Designing a nanobody against a WYL domain containing protein

Our target was a bacterial WYL domain containing protein, possibly a single domain of it: MIPKTREEAIQRLSANLCEVVFRKKTTGDVRQMECTLDPQHMPIGTFQSLGNLDRYELQSDIVPVWDTGKSAWRSFDIKTVLNFDVISE

We started from this nanobody, numbered sequentially rather than by an antibody scheme: QVQLQESGGGLVQPGGSLTLSCAASGYTSSIVMMGWFRQAPGKENEGVAAIVVLNGRTTYADSVKGRFTISRDNAKDTVYLRMNSLKPEDTAIYYCASIVLPRGAPLPSSYWGQGTQVTVSS

Backbone model:
Amino acid sequence: MIPKTREEAIQRLSANLCEVVFRKKTTGDVRQMECTLDPQHMPIGTFQSLGNLDRYELQSDIVPVWDTGKSAWRSFDIKTVLNFDVISE
Amino acid sequence: QVQLQESGGGLVQPGGSLTLSCAASGYTSSIVMMGWFRQAPGKENEGVAAIVVLNGRTTYADSVKGRFTISRDNAKDTVYLRMNSLKPEDTAIYYCASIVLPRGAPLPSSYWGQGTQVTVSS
């Protein structure tokens, strides 16, 4: 079942490795990634690859995730998700 | 903004124990994960342990499994690292870090404490 909100997606990603299929708004391309926010599915060192952001967007459906296939932080817009599956708890 | 302050470091003998604390302040409601990292002289910073704030899930570096325990006090925005069976190779500056997902942010941010020294020596 596809999460309806950013918060639902974060809750699911924080306990699971997921496969997310989504459409990039800028190009129209469909992307598939294996991703997570659960430290059991990513290196602890992922904290070190981030900077400090003090600013907020006024409106955002963006969900940041660790892309396990690319070993990088990525994001997707929850409203463009075509499929959202739990691969591993 | 999130501020992190570590405490509890010190000098211990091999086989000894210490508990480190990390108090978070500021916009702590946006914190999704907290962790402990360490850097020994001449070595790269390495992850030690992490905990998900929302659900309490934990992970540990292989070198500390069974000896260290990360935990969180739900009421105080504080995480702990209980370190048992300490070895000379555990000597390092230990840093607390957090990952935050503020509403509207396009990527996570990390915030780091200033570090606390742990020395394991005869």
């Amino acid at each position: 079942m596809i999460p309806k909100t950013r918060e639902e997606a974060i809750q699911r990603l924080s306990a699971n490795l997921c496969e997310v299929v989504f459409r990039k708004k800028t190009t129209g391309d469909v992307r598939q990634m294996e991703c997570t926010l659960d430290p059991q599915h990513m290196p602890i060192g992922t904290f070190q690859s981030l900077g400090n952001l003090d600013r907020y967007e006024l409106q955002s459906d963006i969900v940041p995730v660790w892309d396990t296939g690319k070993s990088a932080w990525r994001s997707f817009d929850i409203k463009t998700v075509l499929n959202f599956d739990v691969i591993s708890e | 903004q999130v501020q992190l302050q570590e405490s509890g470091g010190g000098l211990v003998q091999p086989g000894g124990s210490l508990t480190l604390s990390c108090a978070a302040s500021g916009y702590t409601s946006s914190i999704v994960m907290m962790g402990w990292f360490r850097q020994a002289p001449g070595k790269e910073n390495e992850g030690v342990a992490a905990i998900v704030v929302l659900n309490g899930r934990t992970t540990y570096a292989d070198s500390v499994k069974g000896r260290f325990t990360i935990s969180r006090d739900n009421a105080k925005d504080t995480v702990y690292l209980r370190m048992n069976s300490l070895k000379p190779e555990d000597t390092a500056i230990y840093y607390c870090a957090s990952i935050v997902l503020p509403r509207g942010a396009p990527l996570p941010s990390s915030y780091w404490g200033q570090g606390t020294q742990v020395t394991v020596s005869s």

Every structure and outcome here was predicted by computation, and none was measured in an assay.

In the first trial, our model estimated that G104→Y greatly diminished binding. This glycine in the nanobody's CDR3 loop had only brushed target E57 and S60, and with tyrosine there, the complex could not be modelled reliably. The loop may have needed glycine's small size or backbone freedom. The starting design remained our reference, the best design so far.

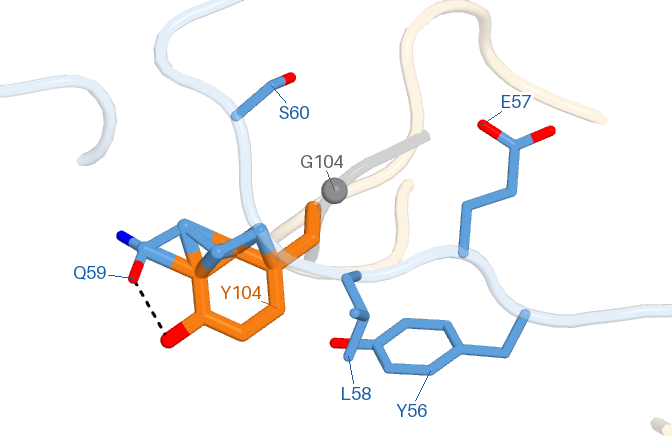
G104→Y beside target residues Y56 to S60, with the old side chain in gray, the new one in orange and the target's residues in blue. The close-ups each come from a single predicted structure, whose polar contacts are dashed; the text follows the consensus of the predictions, so the two can differ.

The computed verdict on P108→R, also in CDR3, was sharply reduced binding. The proline had rested against target L50, P64 and W73, whereas the arginine variant found no dependable placement. A long, charged side chain was probably a poor match for that hydrophobic patch, and the loop also lost proline's rigidity.

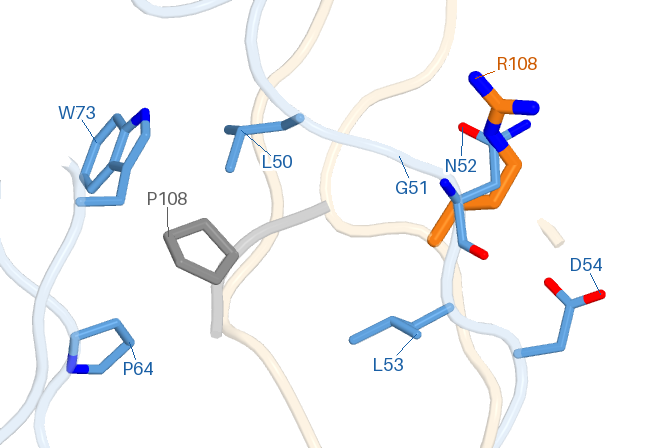
P108→R, laid onto the earlier design's pose, with target L50, P64 and W73 among the residues drawn.

G35→D, in CDR1, was predicted to be roughly binding-neutral. Glycine and aspartate alike only grazed target F47, but the surroundings shifted. Binder F37 lost contact with target I44 and F47, and binder M33 with target M42. Meanwhile, binder A61 reached target I44, binder P108 reached F47, and binder R103 hydrogen-bonded to the backbone of target S60. These changes may have cancelled out, and we kept the glycine.

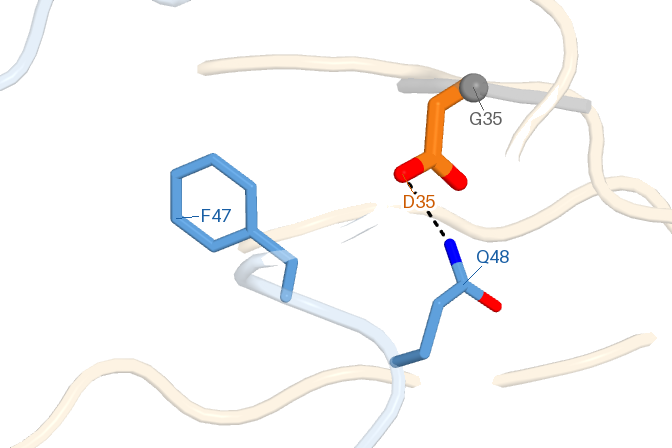
G35→D near target F47 and Q48.

For this binder, I99→G was expected to hinder binding. The CDR3 isoleucine had nestled against target F47, L50 and W73, and glycine retained only a faint touch on F47. Other contacts went too, including a backbone hydrogen bond from binder N45 to target Q48. Removing the side chain presumably left a hollow in a hydrophobic part of the interface.

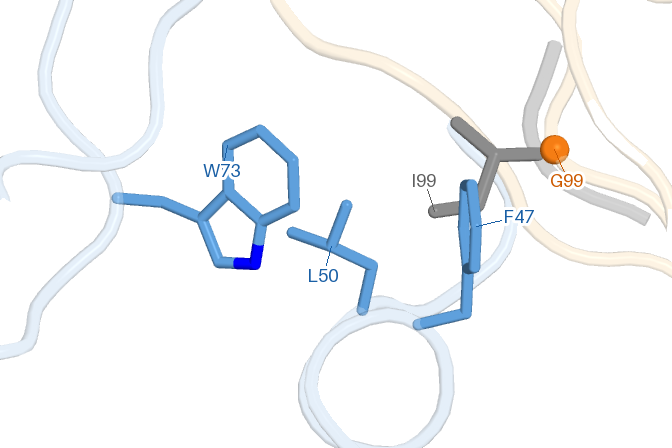
I99→G facing target F47, L50 and W73.

Our model estimated that Y27→G, in CDR1, weakened binding. The tyrosine had lain just within reach of target Y56, and glycine made no lasting contact. Although binder L101 gained contact with target L37, binder S109, S110 and Y111 lost interactions with target N52, G51 and D54, respectively. The ring may therefore have mattered indirectly, by supporting the neighboring loops.

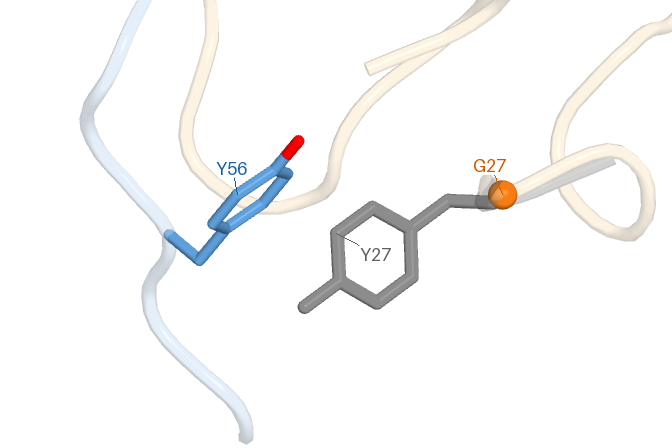
Y27→G near target Y56.

The predicted verdict on Y27→D was reduced binding. Aspartate replaced the tyrosine's light touch on target Y56 with a hydrogen bond, so the contacts alone did not explain the loss. Taken with the glycine result, it suggested that the aromatic ring supplied something a small or polar residue could not. We were still working from the starting design.

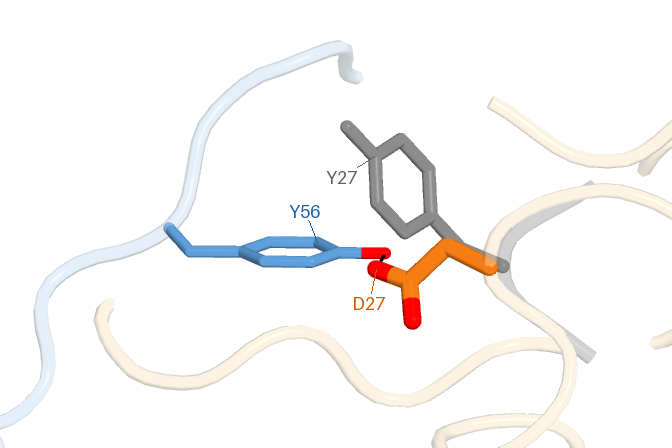
Y27→D near target Y56.

I99→L was a predicted gain for binding. Leucine kept the isoleucine's contacts with target F47 and W73 but not L50, and binder A50 lost its contact with target F47. So the gain did not come from added contacts. Since glycine had done poorly here, a reasonable reading is that the position needed hydrophobic bulk and that leucine's branching fitted more comfortably. This variant became the reference.

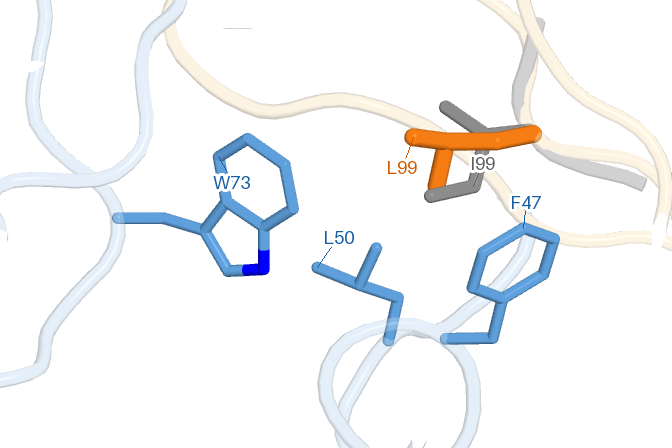
I99→L facing target F47, L50 and W73.

For this binder, R103→P was computed to hinder binding severely. In the reference, this CDR3 arginine sat near the like-charged target R6, but it formed a salt bridge with target E7, lay against E57, and hydrogen-bonded to the backbones of Y56, E57 and S60. Proline only skimmed target R6 and L58. Binder P102 picked up contacts with target R6 and Y56, while binder G104 lost its hydrogen bond to target S60. Proline has neither a charge nor a backbone NH, which probably explains why this polar network came apart.

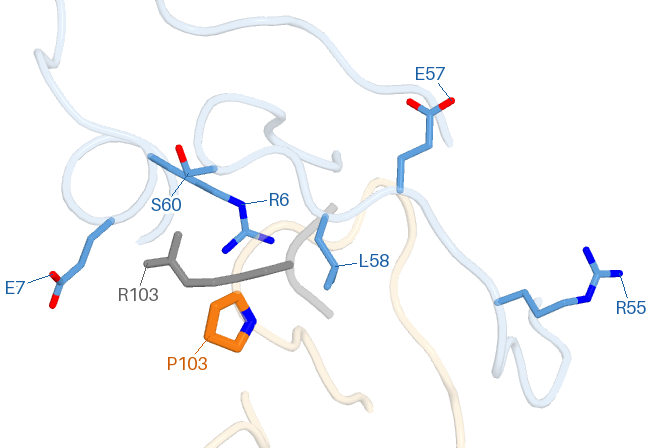
R103→P with target R6, E7, R55, E57, L58 and S60.

Our model estimated that S98→I, in CDR3, greatly diminished binding. Both residues made only marginal contact with target F47, and the one loss elsewhere was binder R103's packing against target E57. That hardly accounted for so large a drop. Perhaps the bulkier, branched side chain crowded the base of the loop.

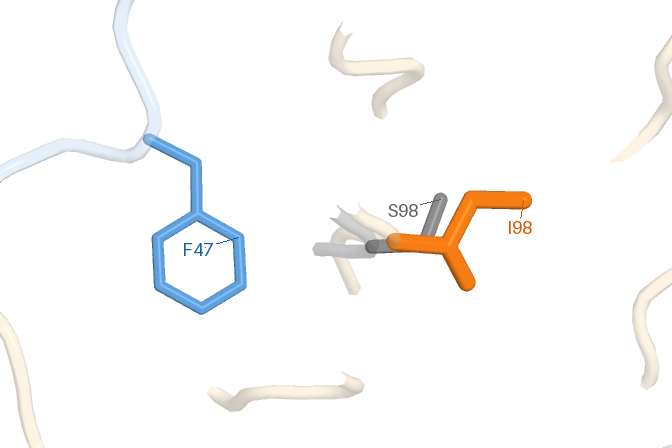
S98→I near target F47.

The modelled verdict on S110→F was much weaker binding. This CDR3 serine had hydrogen-bonded to the backbones of target F47 and L50, and its own backbone had bonded to that of target G51. With phenylalanine, the model could not settle on a trustworthy complex. A large ring with no hydroxyl probably could neither fit this close approach nor satisfy the target's backbone.

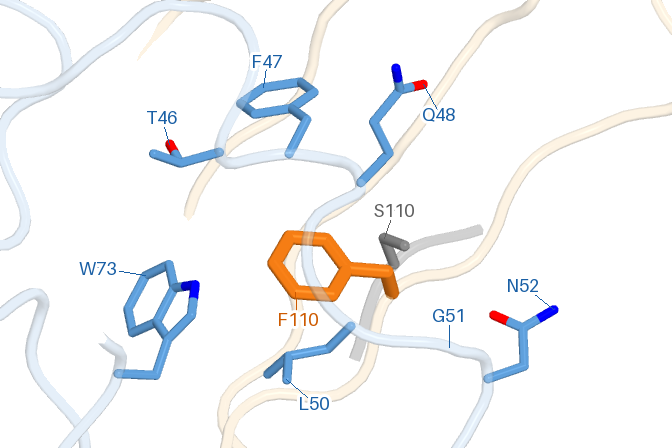
S110→F with target F47, L50 and G51 among the surrounding residues.

P106→V, in CDR3, was approximately binding-neutral in the prediction. Proline had sat loosely beside target I62, P64, R74 and S75, and valine made firmer contact with I62. Binder P102 and Y111 gained hydrogen bonds to target R6 and N52, but binder R103, S109 and S110 gave up interactions with target E57, N52 and L50. It looked like an even trade, and the reference still carried only I99→L.

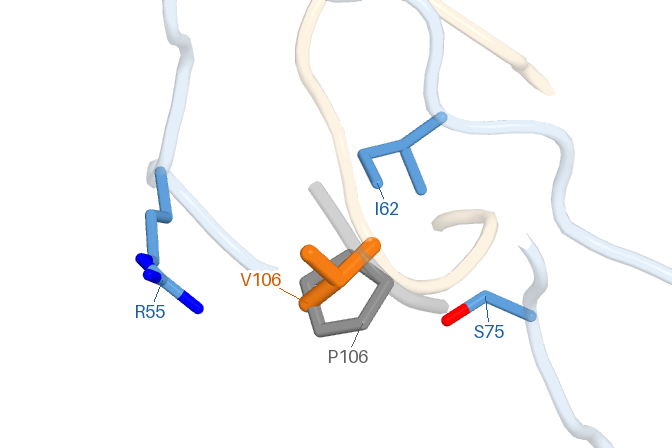
P106→V near target R55, I62 and S75.

For this binder, T58→S was predicted to help binding. This CDR2 position hydrogen-bonded to target Q40 through its backbone both before and after the substitution, so the contacts offered no explanation. Dropping threonine's methyl group may have eased the local conformation. We carried the serine forward, making T58→S/I99→L the reference.

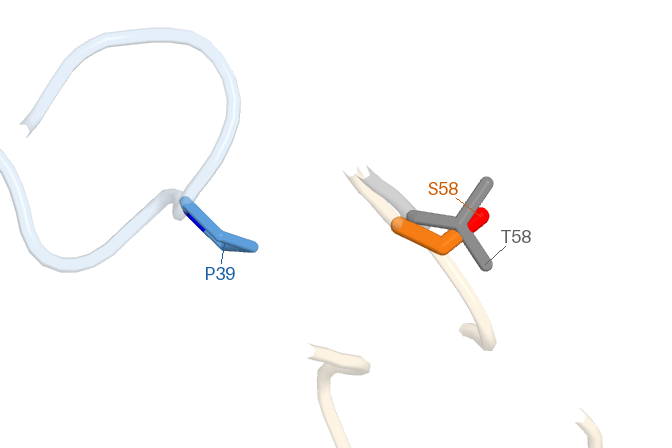
T58→S near target P39.

Our model estimated that R103→P, tried again on this new reference, diminished binding. Here the arginine, still close to target R6, had a salt bridge with target E7 and a backbone-to-backbone hydrogen bond with E57. Proline exchanged those for packing against target Y56, and binder M33 gained contact with target L37. The penalty was smaller than before, but again nonpolar contact apparently could not replace the polar interactions.

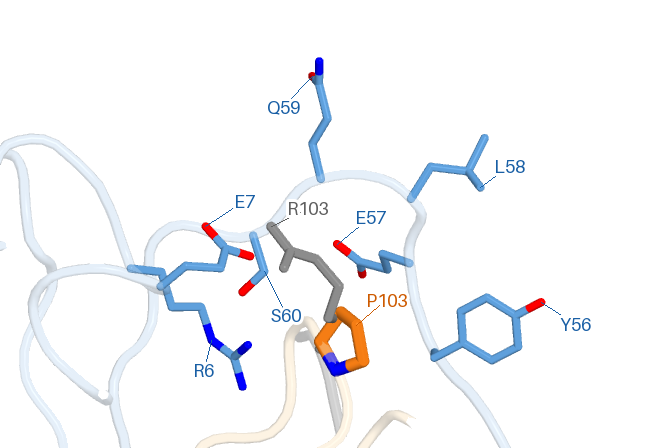
R103→P with target R6, E7 and Y56 to S60.

The computed verdict on S58→D was essentially unchanged binding. Aspartate preserved the backbone hydrogen bond to target Q40, just as serine and threonine had. A bond made by the main chain can survive a change of side chain, which may be why even a charge was tolerated. Serine stayed in the reference.

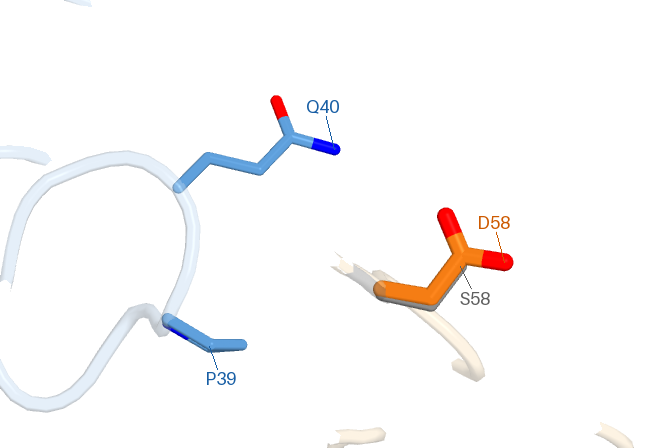
S58→D near target P39 and Q40.

L54→I, in CDR2, was close to binding-neutral by our model's estimate. Leucine and isoleucine both leaned against target Q11, on a helix. Branching seemed to matter less here than at binder position 99, and we retained the leucine.

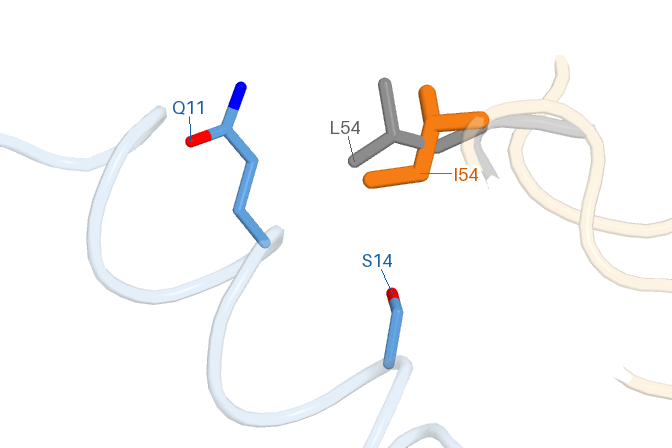
L54→I beside target Q11 and S14.

For this binder, V32→H was expected to help binding. The CDR1 valine had scarcely reached target I10. Histidine lay against target S14 and L37 and hydrogen-bonded to the backbone of L37. Elsewhere, binder R57 gained packing with target Q40, binder L99 with target L50, and binder Y111 bonded to the backbone of target N52. A longer side chain, able both to pack and to hydrogen-bond, seemed to suit this partly polar spot. The histidine joined the reference.

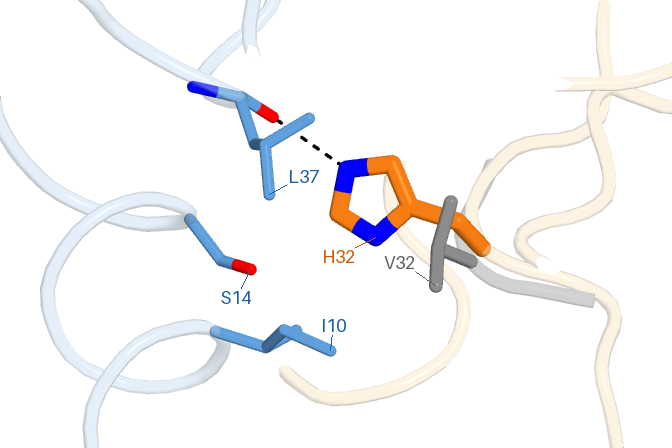
V32→H with target I10, S14 and L37.

Our model estimated that G104→A weakened binding. In this reference, the glycine's backbone hydrogen-bonded to target S60. Alanine lost that bond and rested against target E57 instead, while binder Y111 lost its bond to the backbone of target N52. Even a methyl group was costly, though less so than tyrosine had been, which supported the idea that the loop needed glycine's compactness or flexibility.

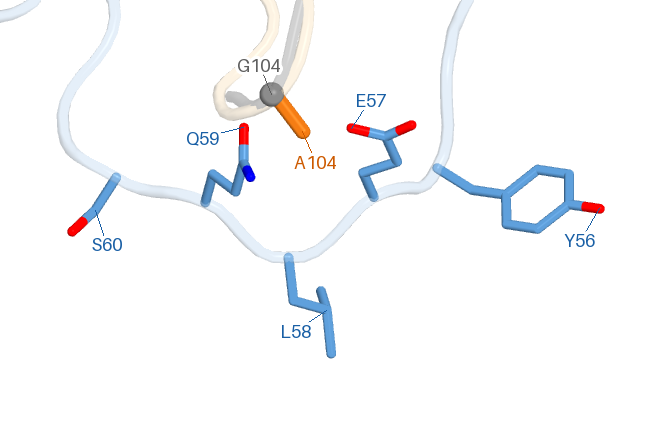
G104→A beside target residues Y56 to S60.

The best design overall was therefore V32→H/T58→S/I99→L. Its predicted binding was far better than that of the starting design, and its interface was modelled with confidence.

Here is its sequence: QVQLQESGGGLVQPGGSLTLSCAASGYTSSIHMMGWFRQAPGKENEGVAAIVVLNGRSTYADSVKGRFTISRDNAKDTVYLRMNSLKPEDTAIYYCASLVLPRGAPLPSSYWGQGTQVTVSS

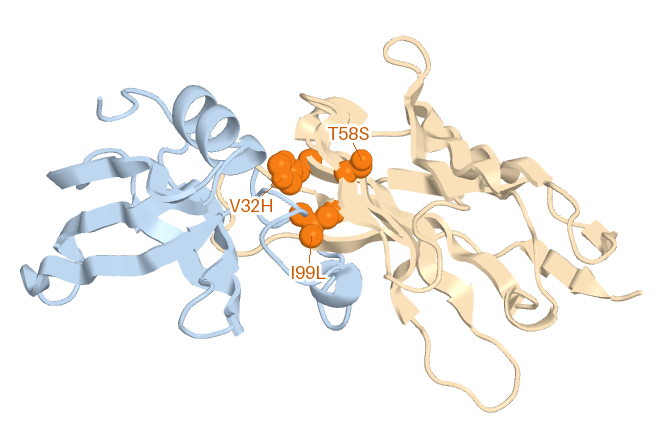
The whole final complex, with the target in pale blue, the binder in pale orange and the side chains that differ from the start as orange spheres.

So what did this target want from a binder? The predictions favored hydrophobic cover for target F47, L50, P64 and W73. Binder L99 and P108 lay on that patch, with M33, F37, A50, A97 and W112 also surrounding F47. Leucine was the best residue tried at position 99, and both emptying that position and putting arginine at 108 were costly.

Around that core, the predictions favored side chains that could hydrogen-bond to the target's backbone: histidine at binder position 32 for target L37, serine at 110 for target F47, and arginine at 103 for target S60. That arginine's earlier salt bridge with target E7 was absent from the final model. In CDR2, binder R57 paired with target D38, although we never varied it, and serine or aspartate at binder position 58 did better than threonine while keeping the backbone bond to target Q40.

Finally, the predictions favored keeping binder G104, S98 and Y27, even though the last two hardly met the target. They argued against added bulk at binder positions 98, 104 and 110, proline at 103, and glycine or aspartate at 27. Positions 35, 54 and 106 tolerated the substitutions we tried, but offered no predicted gain in binding.